Researcher: The target is the cold shock protein CspA from Pseudomonadota: METGTVKFFNAQKGFGFITPDAGGKDLFVHISQVRGGAPLQDNQRVQYQSQQGKKGPEAANVSPV

The starting binder is a nanobody: EVQLVESGGGLVQPGGSLTLSCAASGFTFDYTVDAWYRQAPGKKRELVAGITSSGKTYYMDSVKGRFTISRDNAKNSVYLQMNSLRAEDTAVYYCARYNIDLSNPNTIIESWGQGTLVTVSS

Modelled complex:
């Protein structure tokens, strides 16, 4: 599990981005990947698994730390 | 520019089924998020279901197990299969697409369809 900080999350759109602690590109996060199904909050600390999607990196199994 | 055209709405009895279609055309960035929203009279528009380019899906609690979102990349289309319809599902349904440049995540292009009316009534 990797860790990072939510850059922003738009609840009405159902997605946002995570800034990884390890650096690199921000990771796309869709609400379908948030455990518990609730929207994330801006600046929230999270743990996640990074995945390489067809169109770029995205986060999976995202939960608060 | 992405253009979205919804179809498939109509009048149906409680317990019935409908399939909504959203045909997309035009330019897309690296990543898309497609979604169905609905708006009943006097209510806020709400996110019903979503699907990502990678096939991840989301459903609001009240439609889980009854609605299924899917996409057909060859037809550039998104579908919402609605089963076990209830009176409270009556609304105008809109499809939306968010085109996202994952290299520049501040670049998000939002497109909406015209809406298609679903009426669930005895």
């Amino acid at each position: 599990m990797e860790t990072g900080t939510v850059k922003f999350f738009n609840a009405q759109k159902g997605f946002g981005f995570i800034t990884p602690d390890a650096g690199g590109k921000d990771l796309f996060v869709h609400i379908s990947q948030v455990r518990g199904g609730a929207p994330l909050q801006d600046n929230q600390r999270v743990q996640y698994q990074s995945q390489q999607g067809k169109k770029g990196p995205e986060a999976a199994n995202v939960s608060p730390v | 520019e992405v253009q979205l055209v919804e179809s498939g709405g109509g009048l149906v009895q409680p317990g019935g089924s409908l399939t909504l279609s959203c045909a997309a055309s035009g330019f897309t960035f690296d990543y898309t998020v497609d979604a169905w929203y609905r708006q009943a009279p006097g209510k806020k528009r709400e996110l019903v279901a979503g699907i990502t380019s990678s096939g991840k899906t989301y459903y609001m609690d009240s439609v889980k197990g009854r609605f299924t979102i899917s996409r057909d990349n060859a037809k550039n289309s998104v579908y919402l299969q609605m089963n076990s319809l209830r009176a409270e599902d009556t609304a105008v349904y809109y499809c939306a697409r968010y085109n996202i440049d994952l290299s520049n995540p501040n670049t998000i292009i939002e497109s909406w369809g015209q809406g298609t009316l679903v009426t669930v009534s005895s």

Where does it sit?

Modeller: It covers a strand surface bearing target Phe15, Phe17, Phe28 and His30, bordered by target Lys13, Lys55 and Glu58. The binder's CDR1 and CDR3 loops meet the aromatic rings, while CDR2 reaches the short helix at target Ile31, Ser32 and Gln33. Numbering runs sequentially along each chain, without an antibody scheme. All structures and outcomes here are computed predictions, untested by experiment.

Researcher: What does the first step, Asp30Leu/Lys56Ser/Tyr58Ile, do to the binder?

Modeller: It is predicted to impair binding greatly. The original residues rest against target Lys55, Gln33 and the Ile31–Ser32 pair, respectively. The variant has no reliable pose, so its contacts cannot explain the loss.

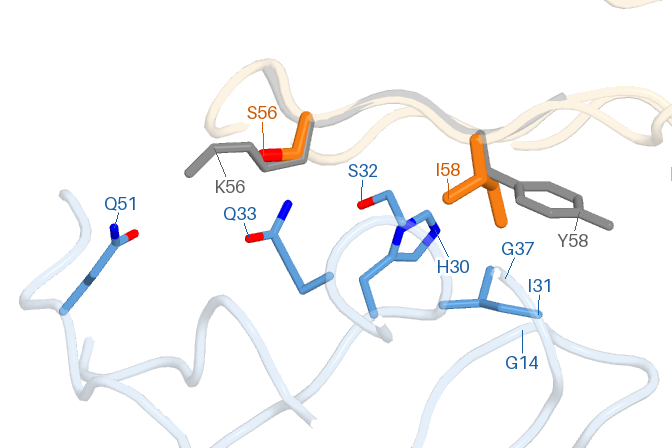
Tyr58Ile and Lys56Ser are overlaid on the earlier pose, with old side chains gray, new ones orange, and target residues, including Ile31, Ser32 and Gln33, blue. In every panel, a dashed line is a polar contact in that particular model; the text counts only contacts that most of the models share.

Researcher: And Ser54Asp/Thr57Ile/Tyr98Asp?

Modeller: Predicted binding is about unchanged, so the start remains the running best. Binder Asp98 keeps tyrosine's contacts with target Lys13 and Phe15 and adds a salt bridge to that lysine. However, binder Asp54 replaces a hydrogen bond to target Glu58 with a nearby like charge. These effects may cancel. Binder position 57 only grazes target Ser32 either way.

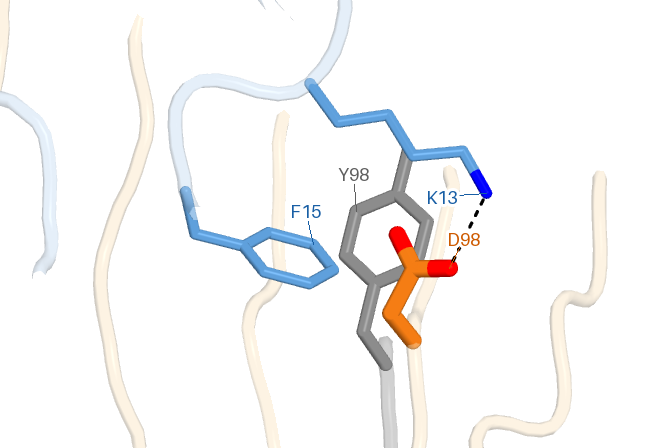
Tyr98Asp is shown beside target Lys13 and Phe15.

Researcher: What about Asp30Glu/Ser54Lys?

Modeller: That variant is expected to be a much weaker binder. The edits alter residues touching target Lys55 and Glu58. Both new charges look complementary, but no dependable pose emerges to support such pairing.

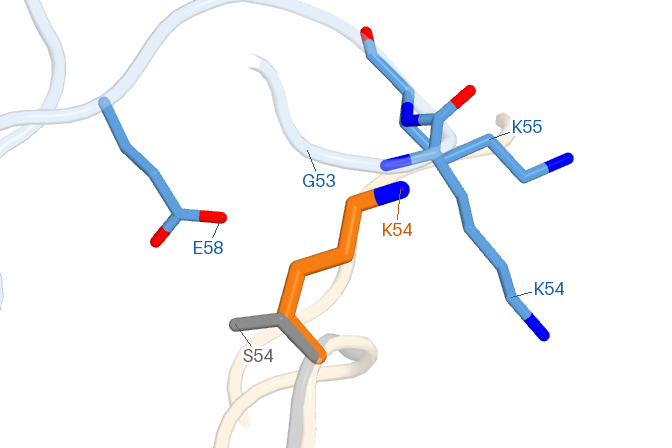
Ser54Lys is overlaid on the earlier pose near target Lys55 and Glu58.

Researcher: How does Tyr31Ser/Leu102Trp fare?

Modeller: It is predicted to bind far better and becomes the running best. In CDR3, Leu102 touches target Phe28 and Gly56. Tryptophan also reaches target Phe17, Lys55 and Pro57, hydrogen bonding to the proline's backbone. Its broad ring and NH donor plausibly outweigh the loss in CDR1, where Ser31 gives up tyrosine's contacts with target Phe28 and Glu58, though neither edit is tested alone.

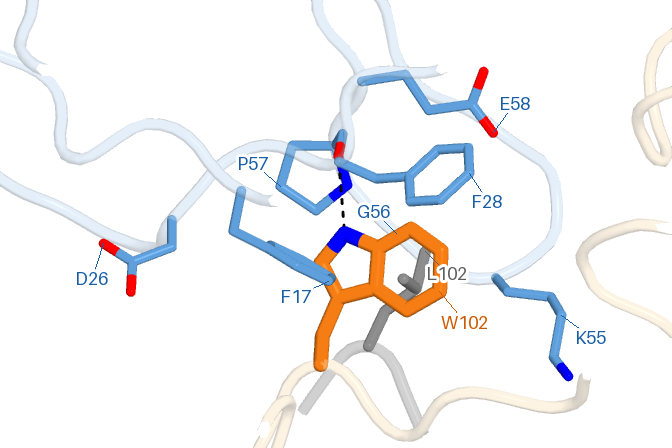
Leu102Trp is shown among target Phe17, Phe28, Lys55, Gly56 and Pro57.

Researcher: From there, what does Ser31Tyr/Tyr98Asp/Asn106Asp do?

Modeller: It is predicted to impair binding severely. Beforehand, binder Tyr98 lies against target Lys13 and Phe15, while binder Ser31 and Asn106 hardly reach the target. The variant cannot be placed with confidence, leaving the cause open.

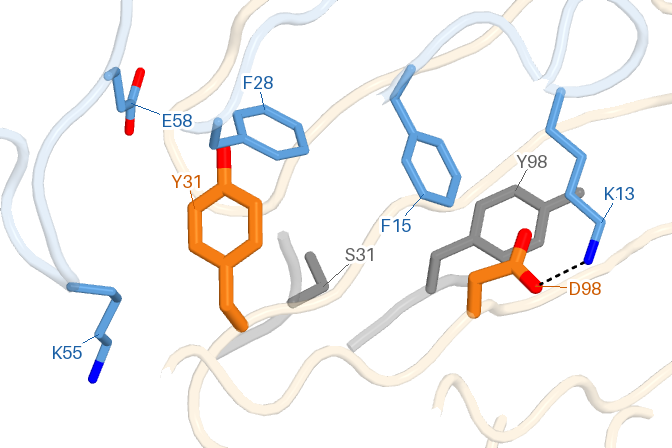
Tyr98Asp and Ser31Tyr appear with target Lys13, Phe15, Phe28, Lys55 and Glu58.

Researcher: And Lys56Gly/Trp102Leu?

Modeller: A much weaker binder is expected, and its pose is uncertain. The edits remove the side chain touching target Gln33 and the ring spanning target Phe17, Phe28 and Pro57. Leucine's side chain cannot supply tryptophan's hydrogen bond, which may contribute.

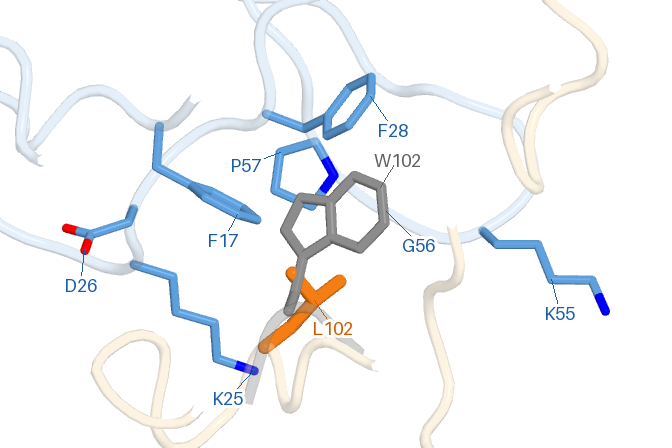
Trp102Leu is shown near target Phe17, Phe28 and Pro57.

Researcher: What happens with Ser31Thr/Pro105Glu/Ile108Thr?

Modeller: The design is predicted to bind far worse. In CDR3, Glu105 loses proline's contact with target Phe17, and Thr108 only brushes target Phe15, against which isoleucine packs. Polar side chains probably cover these rings poorly. Binder position 31 stays marginal.

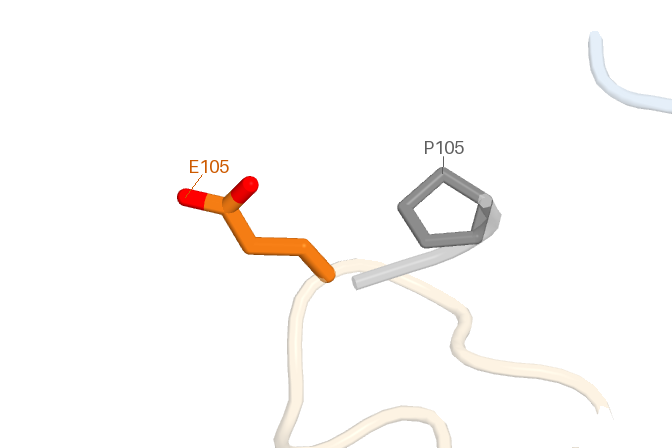
Pro105Glu is shown with the old binder overlaid on the new pose and no target residue close enough to draw.

Researcher: What about Val33Phe/Tyr58His/Asn99Trp?

Modeller: Predicted binding stays about level, and the edits are not kept. Binder Phe33 meets target Phe15, Phe28 and His30 as valine does. Binder His58 retains the helix contacts and adds target Gly37, while binder Trp99 loses asparagine's hydrogen bond to target Lys55.

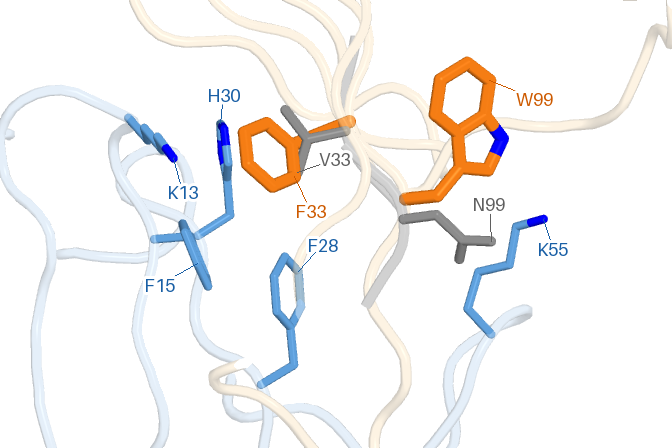
Val33Phe and Asn99Trp appear with target Phe15, Phe28, His30 and Lys55.

Researcher: And Val33Lys/Gly50Ile?

Modeller: This pair is predicted to impair binding heavily, with no trustworthy pose. Lysine would bring a charge into valine's aromatic surroundings, and isoleucine adds bulk in CDR2 where glycine skims target His30. Either could be responsible.

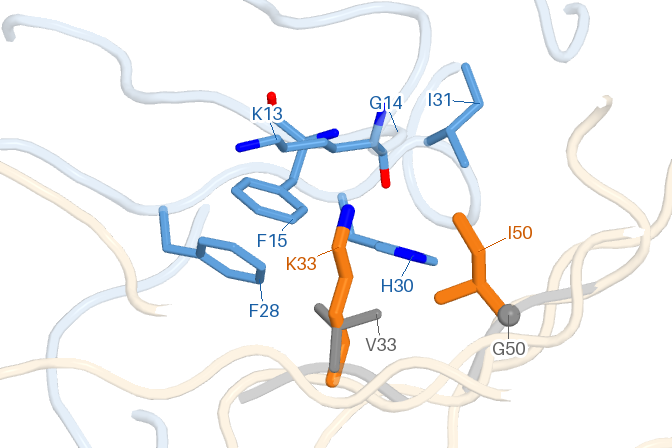
Val33Lys and Gly50Ile are overlaid on the earlier pose near target Phe15, Phe28 and His30.

Researcher: How does Ser31Gln/Pro105Trp compare?

Modeller: It is predicted to bind much worse. Binder Gln31 gains target Phe28, and binder Trp105 extends beyond target Phe17 to Lys7, Phe8 and Asp26. Yet binder Trp102 loses target Phe17, and binder Thr32 and Asn99 lose target Phe28 and Lys55, respectively. The new contacts may come at the expense of more useful ones.

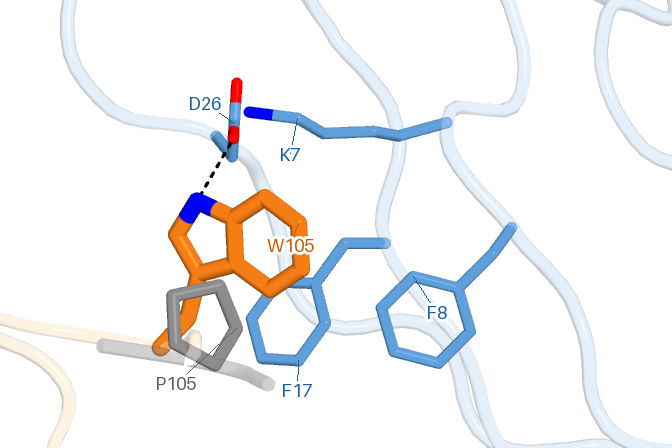
Pro105Trp is shown with target Lys7, Phe8, Phe17 and Asp26.

Researcher: What does Phe29Ser/Ser31Tyr/Asn106Asp do?

Modeller: It is predicted to improve binding, giving a new running best. Restored binder Tyr31 lies against target Phe28 and Lys55 and hydrogen bonds to target Glu58, while binder Asp30 gains a salt bridge to target Lys55. Binder position 29 has no stable contact before or after, and 106 remains peripheral. Two of these edits also appear in the unfavorable Ser31Tyr/Tyr98Asp/Asn106Asp, so the difference lies in keeping binder Tyr98, adding Ser29, or both.

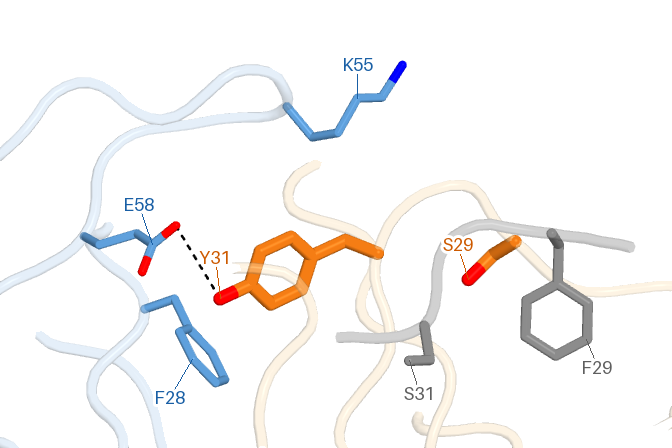
Ser31Tyr and Phe29Ser appear with target Phe28, Lys55 and Glu58.

Researcher: On that design, what about Tyr31Pro/Val33Ala/Tyr98Thr?

Modeller: The result is expected to be a far weaker binder. No clear pose emerges, but each edit shrinks a side chain covering target Phe15 or Phe28, so lost packing is a reasonable guess. Proline might also distort CDR1.

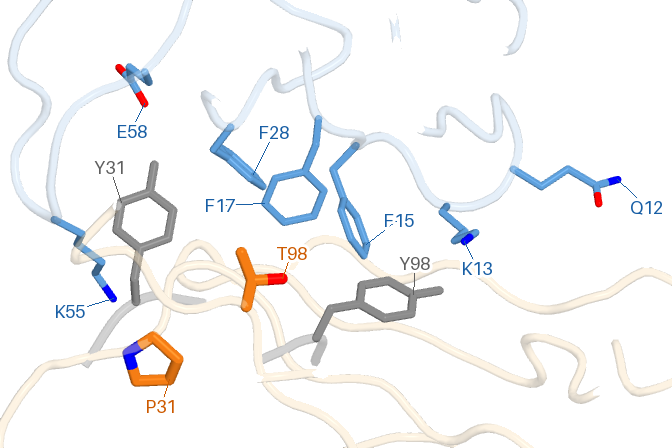
Tyr31Pro and Tyr98Thr are shown with target Lys13, Phe15, Phe28 and Glu58.

Researcher: And Lys56His/Tyr58Ile/Trp102Asn?

Modeller: It is predicted to bind much worse. The CDR2 edits alter contacts with target Gln33 and Ile31, and asparagine seems too small and polar to replace tryptophan across target Phe17 and Phe28. The new contacts are unresolved.

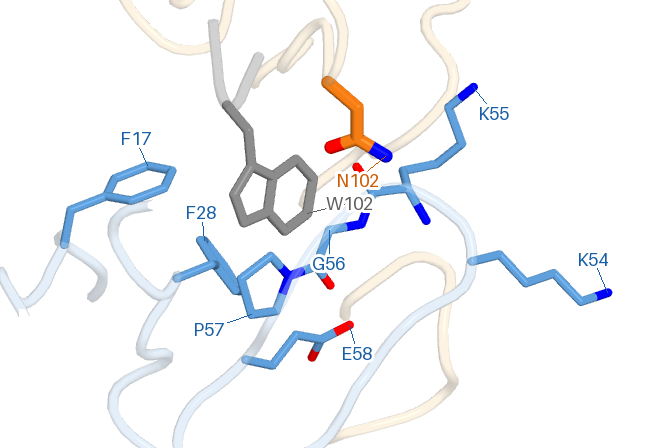
Trp102Asn is overlaid on the earlier pose near target Phe17, Phe28 and Pro57.

Researcher: What comes of Tyr31Arg/Thr57Asn/Pro105Ile?

Modeller: These edits are predicted to impair binding sharply. Binder Arg31 forms a salt bridge with target Glu58, binder Ile105 adds target Lys7 and Phe8, and binder position 57 stays marginal. Meanwhile, binder Trp102 loses target Phe17 and Phe28, and binder Asp30 loses its salt bridge. As in the Pro105Trp step, disturbing Trp102 may cost more than the additions return.

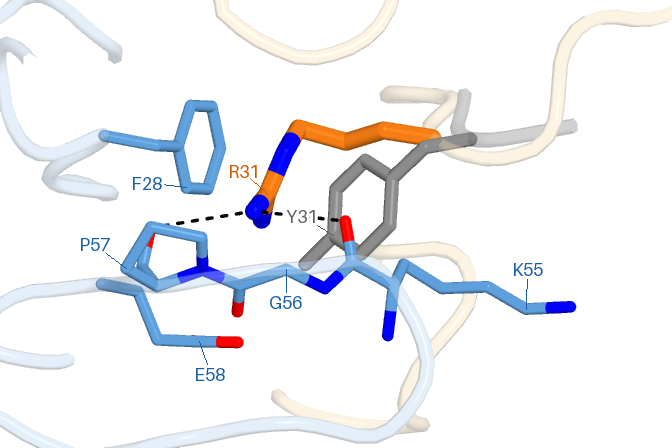
Tyr31Arg is shown with target Phe28, Lys55, Gly56, Pro57 and Glu58.

Researcher: How about Tyr58Ser/Trp102Gln/Glu110Val?

Modeller: A far weaker binder is expected. The binder gives up a ring against target Ile31, the tryptophan on the aromatic patch, and its salt bridge to target Lys13. Without a credible pose, what replaces those contacts is unknown.

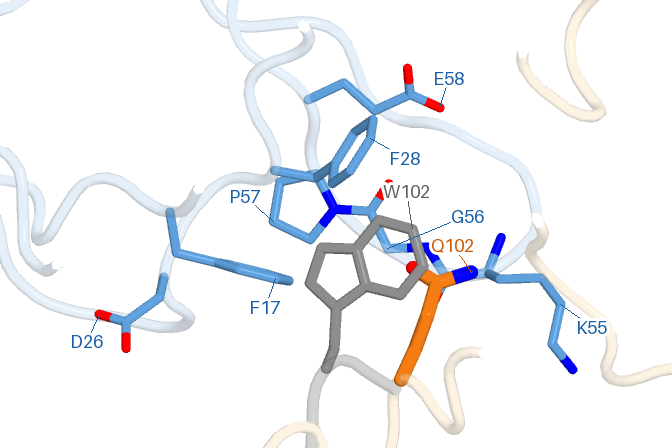
Trp102Gln is overlaid on the earlier pose beside target Phe17, Phe28 and Pro57.

Researcher: And Asp30Ser/Tyr58Met/Tyr98Ser?

Modeller: That design is predicted to bind far worse, with no settled placement. Binder Ser30 cannot keep the salt bridge to target Lys55, and the tyrosines against target Ile31, Lys13 and Phe15 are gone. Retaining binder Trp102 is apparently not enough.

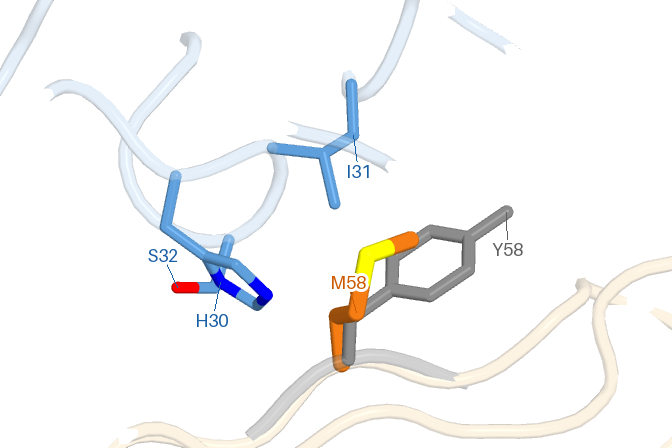
Tyr58Met is overlaid on the earlier pose near target His30, Ile31 and Ser32.

Researcher: What does Lys56Asn/Thr57Ile/Ile109Tyr do?

Modeller: It is expected to give a stronger binder and becomes the running best. Binder Asn56 keeps lysine's contact with target Gln33 and adds a hydrogen bond, as neighboring amides can. Nearby, binder Thr52 gains target Phe28, and binder Ser54 hydrogen bonds to target Glu58. Binder position 57 still just grazes target Ser32, and 109 has no lasting contact. A better seated CDR2 is plausible, but no single edit can take the credit.

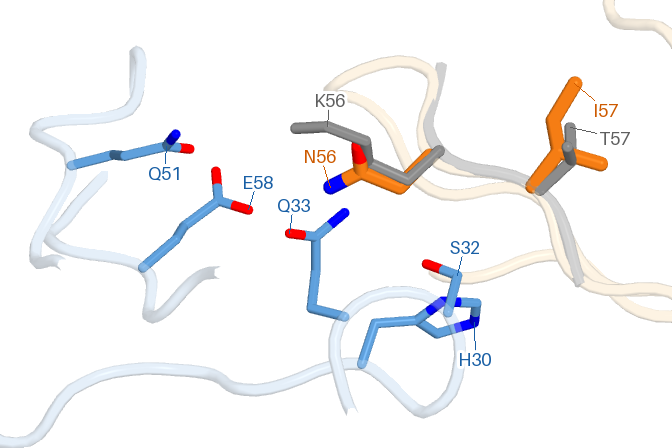
Lys56Asn and Thr57Ile appear with target His30, Ser32, Gln33 and Glu58.

Researcher: From there, what about Ser54Asp/Ile57Thr/Trp102Leu?

Modeller: It is predicted to impair binding greatly. The pose is unreliable, but binder Asp54 would face target Glu58 with a like charge, and leucine would forfeit tryptophan's bond to target Pro57. Since Ser54Asp also occurs in a neutral step, repulsion alone may not explain this.

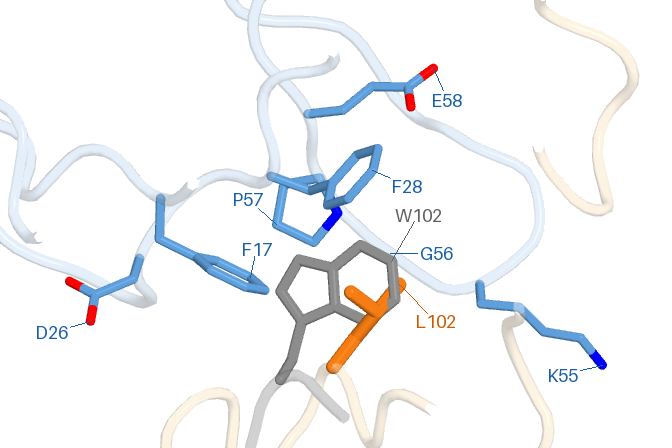
Trp102Leu is shown with target Phe17, Phe28, Pro57 and Glu58.

Researcher: And Thr52Tyr/Ile57Tyr/Trp102Met?

Modeller: The variant is predicted to bind much worse and has no convincing pose. Binder Tyr52 may crowd threonine's place against target Phe28 and His30, while binder Tyr57 adds bulk near target Ser32. Methionine is hydrophobic but lacks tryptophan's flat ring and hydrogen bond donor.

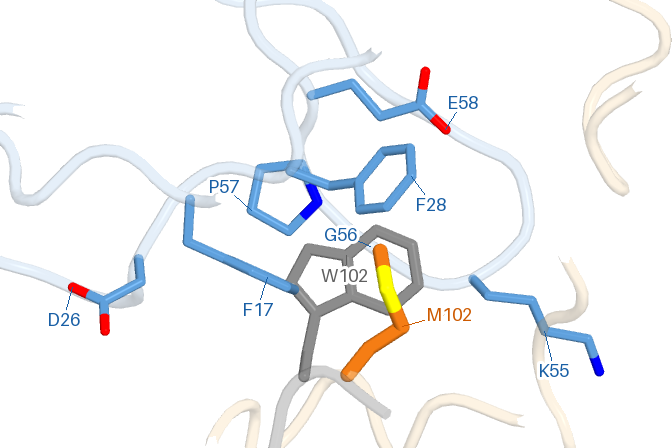
Trp102Met is shown near target Phe17, Phe28 and Pro57.

Researcher: Which design is best overall?

Modeller: The one carrying Phe29Ser/Lys56Asn/Thr57Ile/Leu102Trp/Asn106Asp/Ile109Tyr. It has a confidently modelled interface and is predicted to bind far better than the start: EVQLVESGGGLVQPGGSLTLSCAASGFTSDYTVDAWYRQAPGKKRELVAGITSSGNIYYMDSVKGRFTISRDNAKNSVYLQMNSLRAEDTAVYYCARYNIDWSNPDTIYESWGQGTLVTVSS

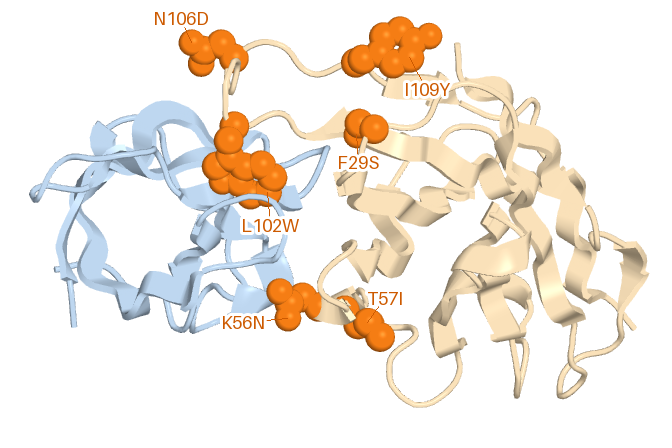
The final complex is shown with the target pale blue, the binder pale orange, and side chains differing from the start as orange spheres.

Researcher: What does this target want from a binder?

Modeller: The predictions favor hydrophobic cover over target Phe15, Phe17 and Phe28. On the binder, that means tryptophan at 102, which also bonds to the target backbone, supported by Tyr31, Tyr98 and nonpolar Val33, Ile100, Pro105 and Ile108. Phenylalanine appears tolerated at binder position 33, and tyrosine or histidine suits 58.

Around the rim, they favor matched polar partners: binder Asp30 and Glu110 for target Lys55 and Lys13, hydroxyls on binder Tyr31 and Ser54 for target Glu58, and binder Asn56 for target Gln33.

Because the edits come in groups, advice on single positions is inferred. Still, the predictions disfavor replacing binder Trp102 or Pro105, putting a charge at 33, shrinking several packing residues together, or adding contacts that pull the tryptophan off the target's aromatic rings.